# Tuning a helical minibinder against a Sphingomonadales ferredoxin

The target, a 2Fe-2S ferredoxin from Sphingomonadales: MSEKKLGKAEKAFAKIGGGAMSRHIFLCAISDKQKCCKRAEGEAAWKFLKRRMKELGLTSPAKAPDGMVVQRTKADCLQVCEAGPIAVVWPDGVWYHSCDPDALERIIQQHLIGGEPVEDLRLRPPREA

The starting binder, 63 residues long: SRIQQYRDYMAMSRKQIAVHQDLLANDPGMSEEDRAESREFIAGMQATLVVLAAAIEEEKRRS

Here is the predicted structure of the unmutated complex.
């Protein structure tokens, strides 16, 4: 085990604002084939998500709770082609359907800030055996 | 498992990096704002992949 290799990883980690692996929401808003939602719906959801997270200080290290930044990404092809816009929150592995702006507000407040998934919006994978 | 959660996050991230690279190369309808966001995502996510790899190794050490 190389302490030098770990030290390099720690330095890279610090440069990206590391120290806390916060939550990262991917929103399916790049609708190339419009399978999960219409382009306008995806764009509206994305614009809301960006604006709202910035207003709440979640994307700023100076304002984020305990310095733990929440990231957001405009995504495509999350392999769920129905009931969009679809979102997934990492590393939690929680997937959401019907992510219009009202739904996203609930996800932001309850899950991204509060730490509790929004169960009625949640897509659940099959239980691991 | 936490290791599997990190691996799934890395797999999704690599897929989205490829998506954004393809958009930058092949989507003439991207605005300058969209292009800038895609570039920022790619750079930031590449750094995040390094962190996730380190997190997996740390988690293995705890096991």
């Amino acid at each position: 085990m190389s302490e030098k290799k770990l030290g390099k990883a720690e330095k890279a980690f610090a440069k990206i604002g590391g120290g806390a692996m916060s939550r990262h929401i991917f929103l399916c808003a790049i609708s190339d084939k419009q399978k999960c939602c219409k382009r306008a719906e995806g764009e509206a959801a994305w614009k809301f998500l960006k604006r709202r997270m910035k207003e709440l200080g979640l994307t700023s290290p100076a304002k984020a709770p305990d310095g733990m930044v929440v990231q957001r990404t405009k995504a495509d092809c999350l392999q769920v082609c129905e009931a969009g816009p679809i979102a997934v929150v990492w590393p939690d592995g929680v997937w959401y359907h019907s992510c219009d702006p009202d739904a996203l507000e609930r996800i932001i407040q309850q899950h991204l800030i509060g730490g509790e998934p929004v169960e009625d919006l949640r897509l659940r994978p099959p239980r691991e055996a | 498992s936490r290791i599997q959660q990190y691996r799934d996050y890395m797999a999704m991230s690599r897929k989205q990096i490829a998506v954004h690279q393809d958009l930058l190369a092949n989507d003439p309808g991207m605005s300058e704002e969209d292009r800038a966001e895609s570039r920022e995502f790619i750079a930031g996510m590449q750094a995040t992949l390094v962190v996730l790899a380190a997190a997996i190794e740390e988690e293995k050490r705890r096991s």

The site spanned target strands bearing His24, Phe26, Gln71 to Ala75, Trp90 and Trp95, nearby loops, and the helical residues Phe13, Trp46 and Lys50. The binder met it with two helices. All structures and binding outcomes here were computed, and none was measured experimentally. Each trial changed the incumbent, the best binder up to that point.

## The second helix and target Lys50

Trial 1, Q46R/A47G, was predicted to boost binding and became the incumbent. Neither second-helix position touched the target steadily before or after. Elsewhere, binder Gln5 gained a hydrogen bond to the backbone of target Asp92, and binder Met12 reached target Val88. The pair may have subtly reseated the binder, but neither change could be credited alone.

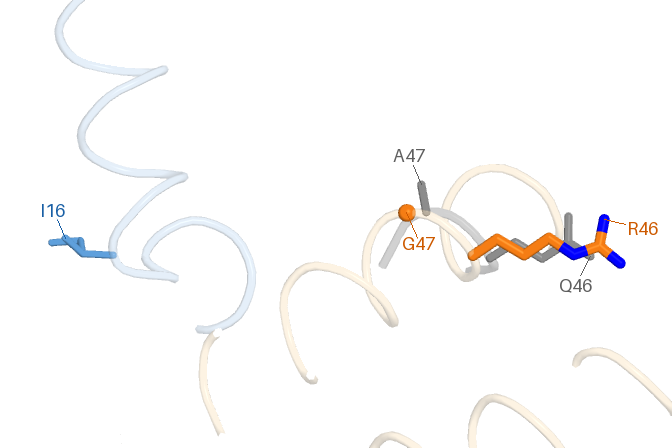
Q46R/A47G near target Ile16, with old side chains in gray, new ones in orange and target residues in blue, as in all close-ups. Here and below, any dashes link polar atoms that lie close in one sampled model; the text follows the consensus of the predictions, so the two can differ.

In trial 2, E37P ranked far lower and was dropped. Binder Glu37 had formed a salt bridge with target Lys50, whereas the variant had no reliable binding pose. Proline removes the charge and lacks the backbone NH that a helix needs, so either loss could have mattered.

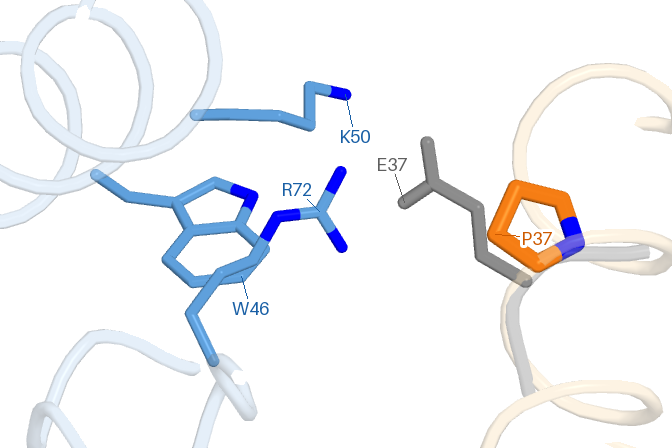
E37P overlaid on the earlier pose, beside target Trp46, Lys50 and Arg72.

Trial 3 combined D8S/E37Q and was predicted to diminish binding sharply, leaving the placement uncertain. Binder Asp8, on the first helix, had rested against target Trp90, and serine has less reach. Glutamine suits a helix but cannot form the salt bridge to Lys50. Both Glu37 results were consistent with a need for its charge, although D8S clouded this one.

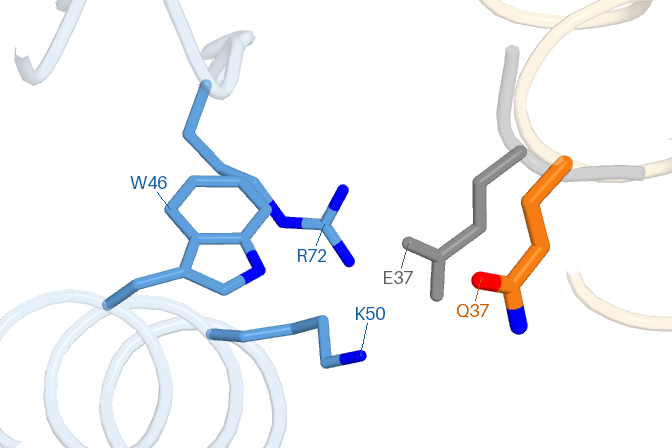
E37Q overlaid on the earlier pose, with target Trp46, Lys50 and Arg72.

## The first helix along the target's strands and loops

Q16W, in trial 4, ranked far below the incumbent. Binder Gln16 had lain against target Phe26 and Ala75 while hydrogen bonding to the backbone of Asp76. With tryptophan, the model found no convincing pose. The rigid indole was probably too bulky for a spot suited to a slim, polar side chain.

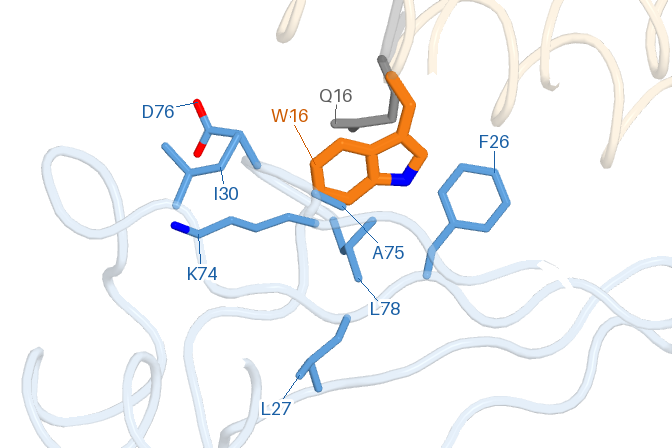
Q16W superposed on the earlier pose, among target Phe26, Ala75, Asp76 and their neighbors.

Trial 5, Y6R/E33Y, was predicted to diminish binding and was set aside. Binder Tyr6 had packed against target Pro91, a favorable partner for aromatic rings, while arginine made no lasting contact. Position 33, on the second helix, only grazed target Lys50 with either side chain. Binder Tyr9 also lost Pro91, and the contacts gained in trial 1 disappeared. Removing the ring seemed the likelier cause, though it was not tested alone.

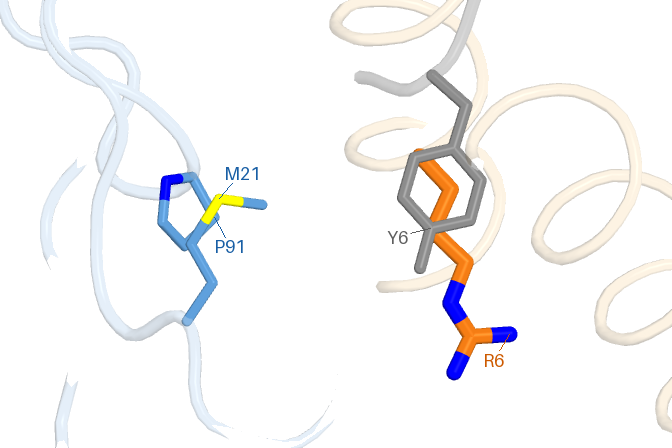
Y6R beside target Met21 and Pro91.

For trial 6, H20M/V51F, the ranking fell steeply and no dependable pose emerged. Binder His20 had hydrogen bonded to the backbone of target Lys74, which methionine's side chain is poorly equipped to do. Binder Val51, on the second helix, had no steady contact in the incumbent, but phenylalanine might have introduced crowding. Either change could have been responsible.

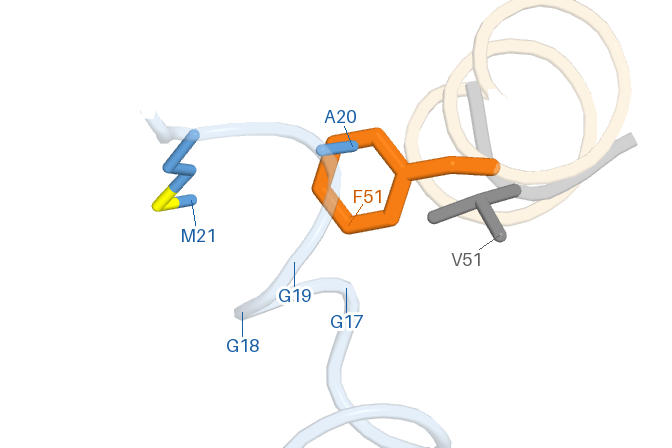
V51F overlaid on the earlier pose, near the target stretch from Gly17 to Met21.

Trial 7, Q5M, left predicted binding about the same, so the incumbent stayed. Binder Gln5's hydrogen bond to the target Asp92 backbone gave way to light brushes with Trp90 through Gly93. That bond was apparently dispensable.

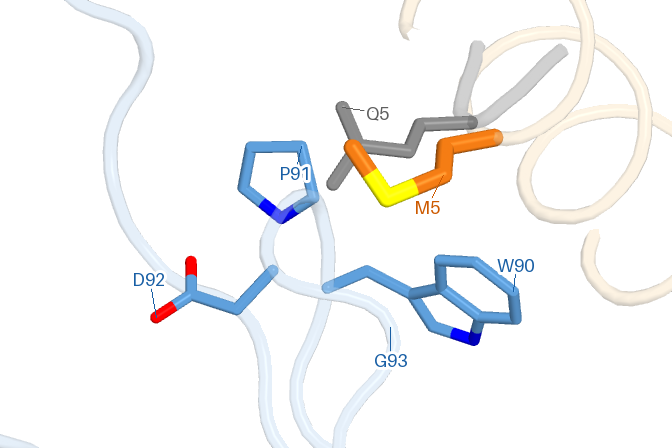
Q5M beside target Trp90, Pro91, Asp92 and Gly93.

Y9L/V51N ranked far lower in trial 8. Binder Tyr9 had hydrogen bonded to target His24 and packed against His24, Phe26, Trp90 and Pro91, while the variant could not be placed with confidence. Leucine offers neither a flat ring nor a hydroxyl to this aromatic patch. Asparagine is also a weak helix former, so V51N may have contributed.

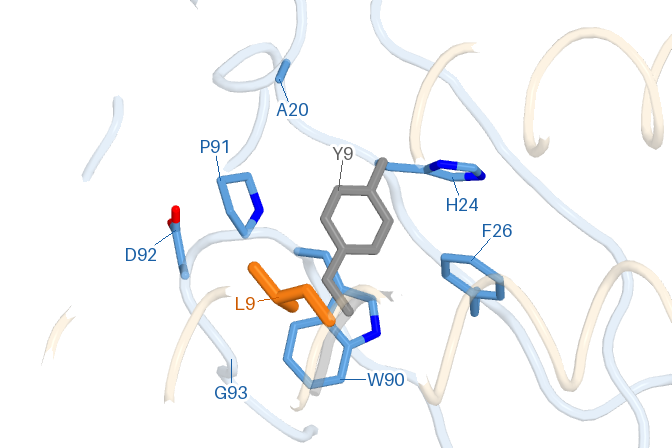
Y9L superposed on the earlier pose, with target residues including His24, Phe26, Trp90 and Pro91.

Trial 9, S13N, ranked higher and was carried forward. Binder Ser13 had just grazed target Phe26, and the longer asparagine grazed His24 too. Binder Phe41 gained packing against target Trp46 and Lys74, and binder Gln5 against Pro91. Meanwhile, the Gln5 bond to Asp92 went, as did Tyr6's contact with Pro91 and Met12's with Val88. The benefit may have come from a small shift across the interface, since the new local contact was faint.

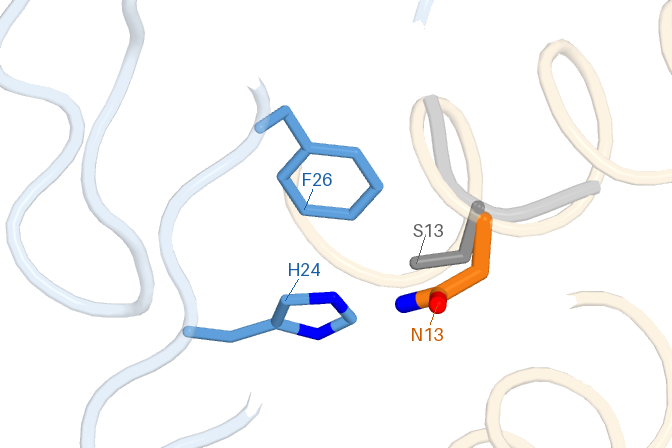
S13N next to target His24 and Phe26.

In trial 10, Y9F/G44K was predicted to diminish binding greatly, with no trustworthy pose. Phenylalanine kept the ring of binder Tyr9, which by then also touched target Met21, but lacked the hydroxyl for bonding to His24. On the second helix, lysine put a long, charged chain where Gly44 had skimmed target Gln71. The lost bond and possible crowding could not be told apart.

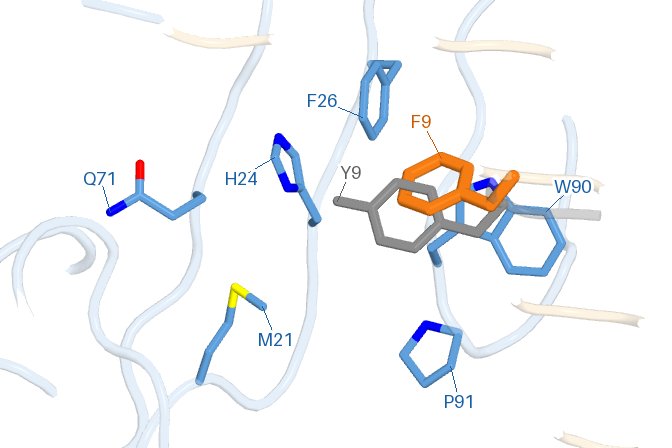
Y9F among target Met21, His24, Phe26, Gln71, Trp90 and Pro91.

Trial 11, Y9N/A54E, also ranked far lower and gave no clear pose. Asparagine can hydrogen bond, but it was probably too short to replace tyrosine's reach to target His24 or its packing on Phe26 and Trp90. Binder Ala54, on the second helix, had made no steady contact, and the effect of glutamate there remained unknown.

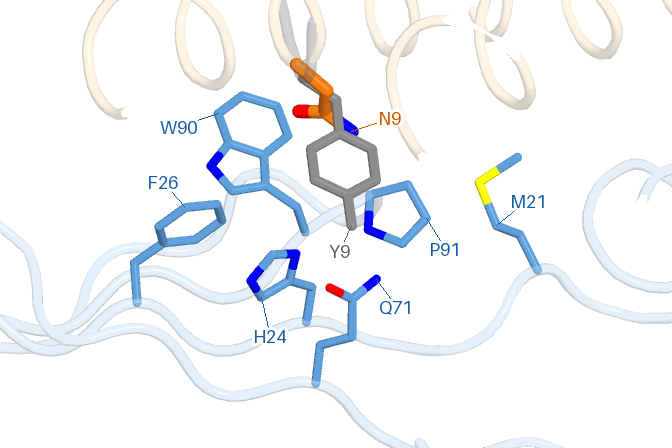
Y9N overlaid on the earlier pose, with target His24, Phe26, Trp90 and nearby residues.

## Around the backbone of target Lys74

R2H/F41H, in trial 12, was predicted to boost binding and became the incumbent. Binder position 2 had no steady target contact in either form. On the second helix, His41 preserved phenylalanine's packing against target Trp46, Thr73 and Lys74 and added a hydrogen bond to the Lys74 backbone. Binder Glu37 gained a hydrogen bond to Trp46, while binder Val19 eased off target Asp76. A ring that both packs and hydrogen bonds was a plausible explanation, although F41H was never isolated.

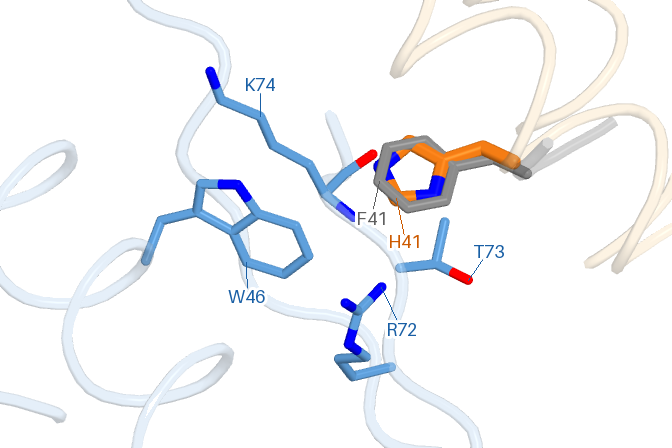
F41H against target Trp46, Arg72, Thr73 and Lys74.

Trial 13, H20Y, ranked far lower and was discarded. Tyrosine retained the hydrogen bond to the target Lys74 backbone and added packing on Ile30, while binder Met12 and Val19 regained target Val88 and Asp76. However, binder Lys15, Leu23 and Glu37 lost their packing on target Cys77, Ile30 and Trp46, respectively. The larger ring may have displaced its neighbors, but the contacts did not fully explain so large a drop.

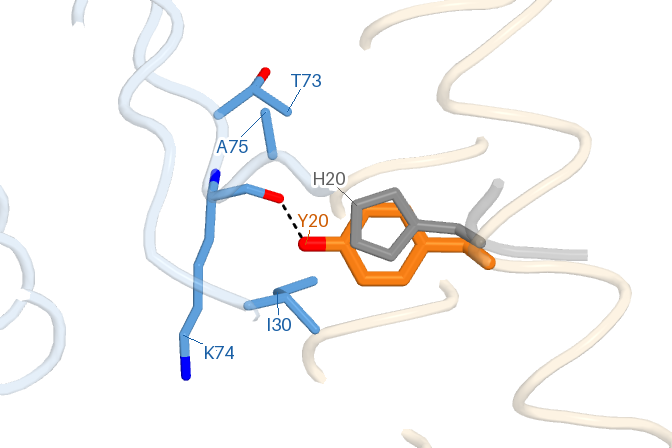
H20Y with target Ile30, Thr73, Lys74 and Ala75.

## The His24 patch and the Phe13 edge

Y9K/V19L was predicted to diminish binding severely in trial 14, and its pose was unresolved. Lysine brought a flexible, charged chain to the target's His24, Phe26 and Trp90 patch, likely a poor substitute for tyrosine's ring. Binder Val19 had only brushed target Ile30 and Asp76, and the effect of enlarging it could not be separated out.

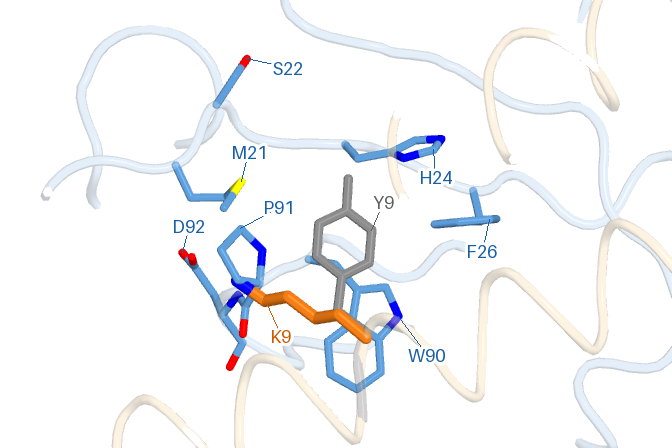
Y9K superposed on the earlier pose, near target residues including His24, Phe26 and Trp90.

Trial 15, E58T, ranked about level with the incumbent and was not kept. Binder Glu58, near the end of the second helix, had leaned on target Phe13, while the shorter threonine made no steady contact. This peripheral packing seemed to add little.

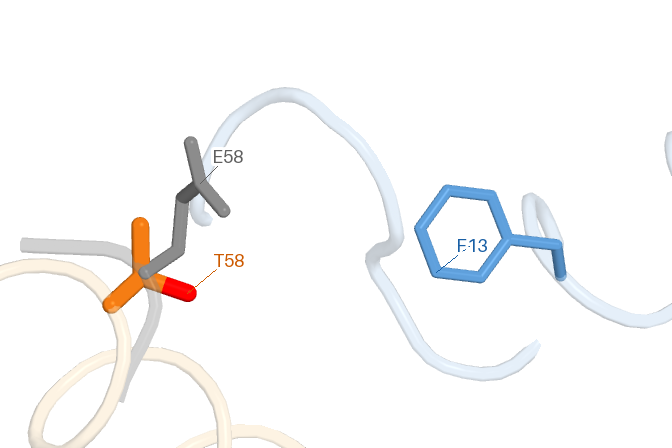
E58T beside target Phe13.

With Y9M in trial 16, the design ranked far lower and lacked a credible pose. Methionine is hydrophobic and adaptable, but offers neither tyrosine's ring for target Phe26, Trp90 and Pro91 nor its hydroxyl for His24. As a lone change, it gave the clearest evidence that binder Tyr9 mattered.

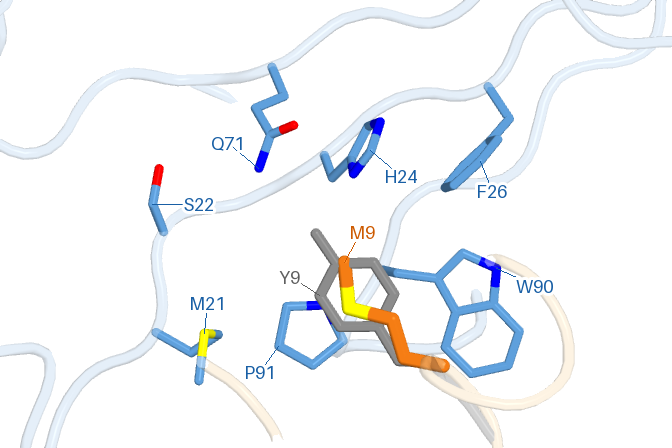
Y9M overlaid on the earlier pose, among target His24, Phe26, Trp90, Pro91 and their neighbors.

## The whole interface

The best design came from trial 12 and carried R2H/S13N/F41H/Q46R/A47G. It ranked far higher than the start, with a confidently predicted interface.

Its sequence: SHIQQYRDYMAMNRKQIAVHQDLLANDPGMSEEDRAESREHIAGMRGTLVVLAAAIEEEKRRS

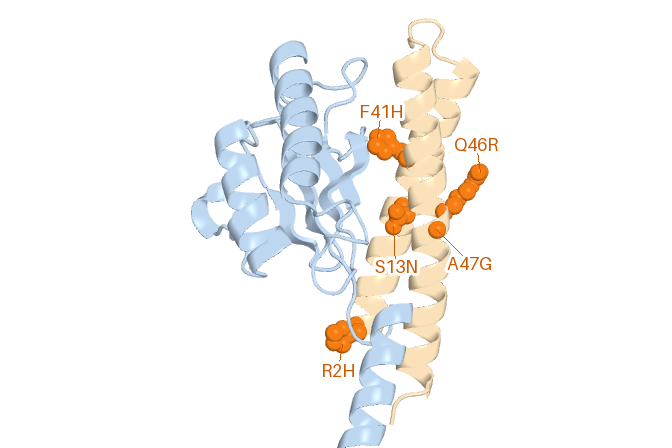
The final complex, with the target pale blue, the binder pale orange and side chains that differ from the start as orange spheres.

On the binder's first helix, the predictions favored Tyr9, whose ring and hydroxyl matched the target's aromatic patch and His24. Every variant lacking it ranked far lower. They also favored slim Gln16 at the Asp76 backbone, compact His20 at the Lys74 backbone and, less certainly, aromatic Tyr6 on Pro91. Asn13 outperformed serine. Binder Met12 filled the hydrophobic surface of target Phe26, Leu78, Trp90 and Trp95, though it was never varied.

On the second helix, the predictions favored acidic Glu37, finally paired with target Lys50 and Lys74, and probably His41 as a polar ring beside Trp46 and Lys74. Binder positions 5 and 58 each tolerated the substitution tried. The changes to avoid, by these predictions, were replacing Tyr9, putting larger rings at 16 or 20, and removing Glu37, particularly for proline.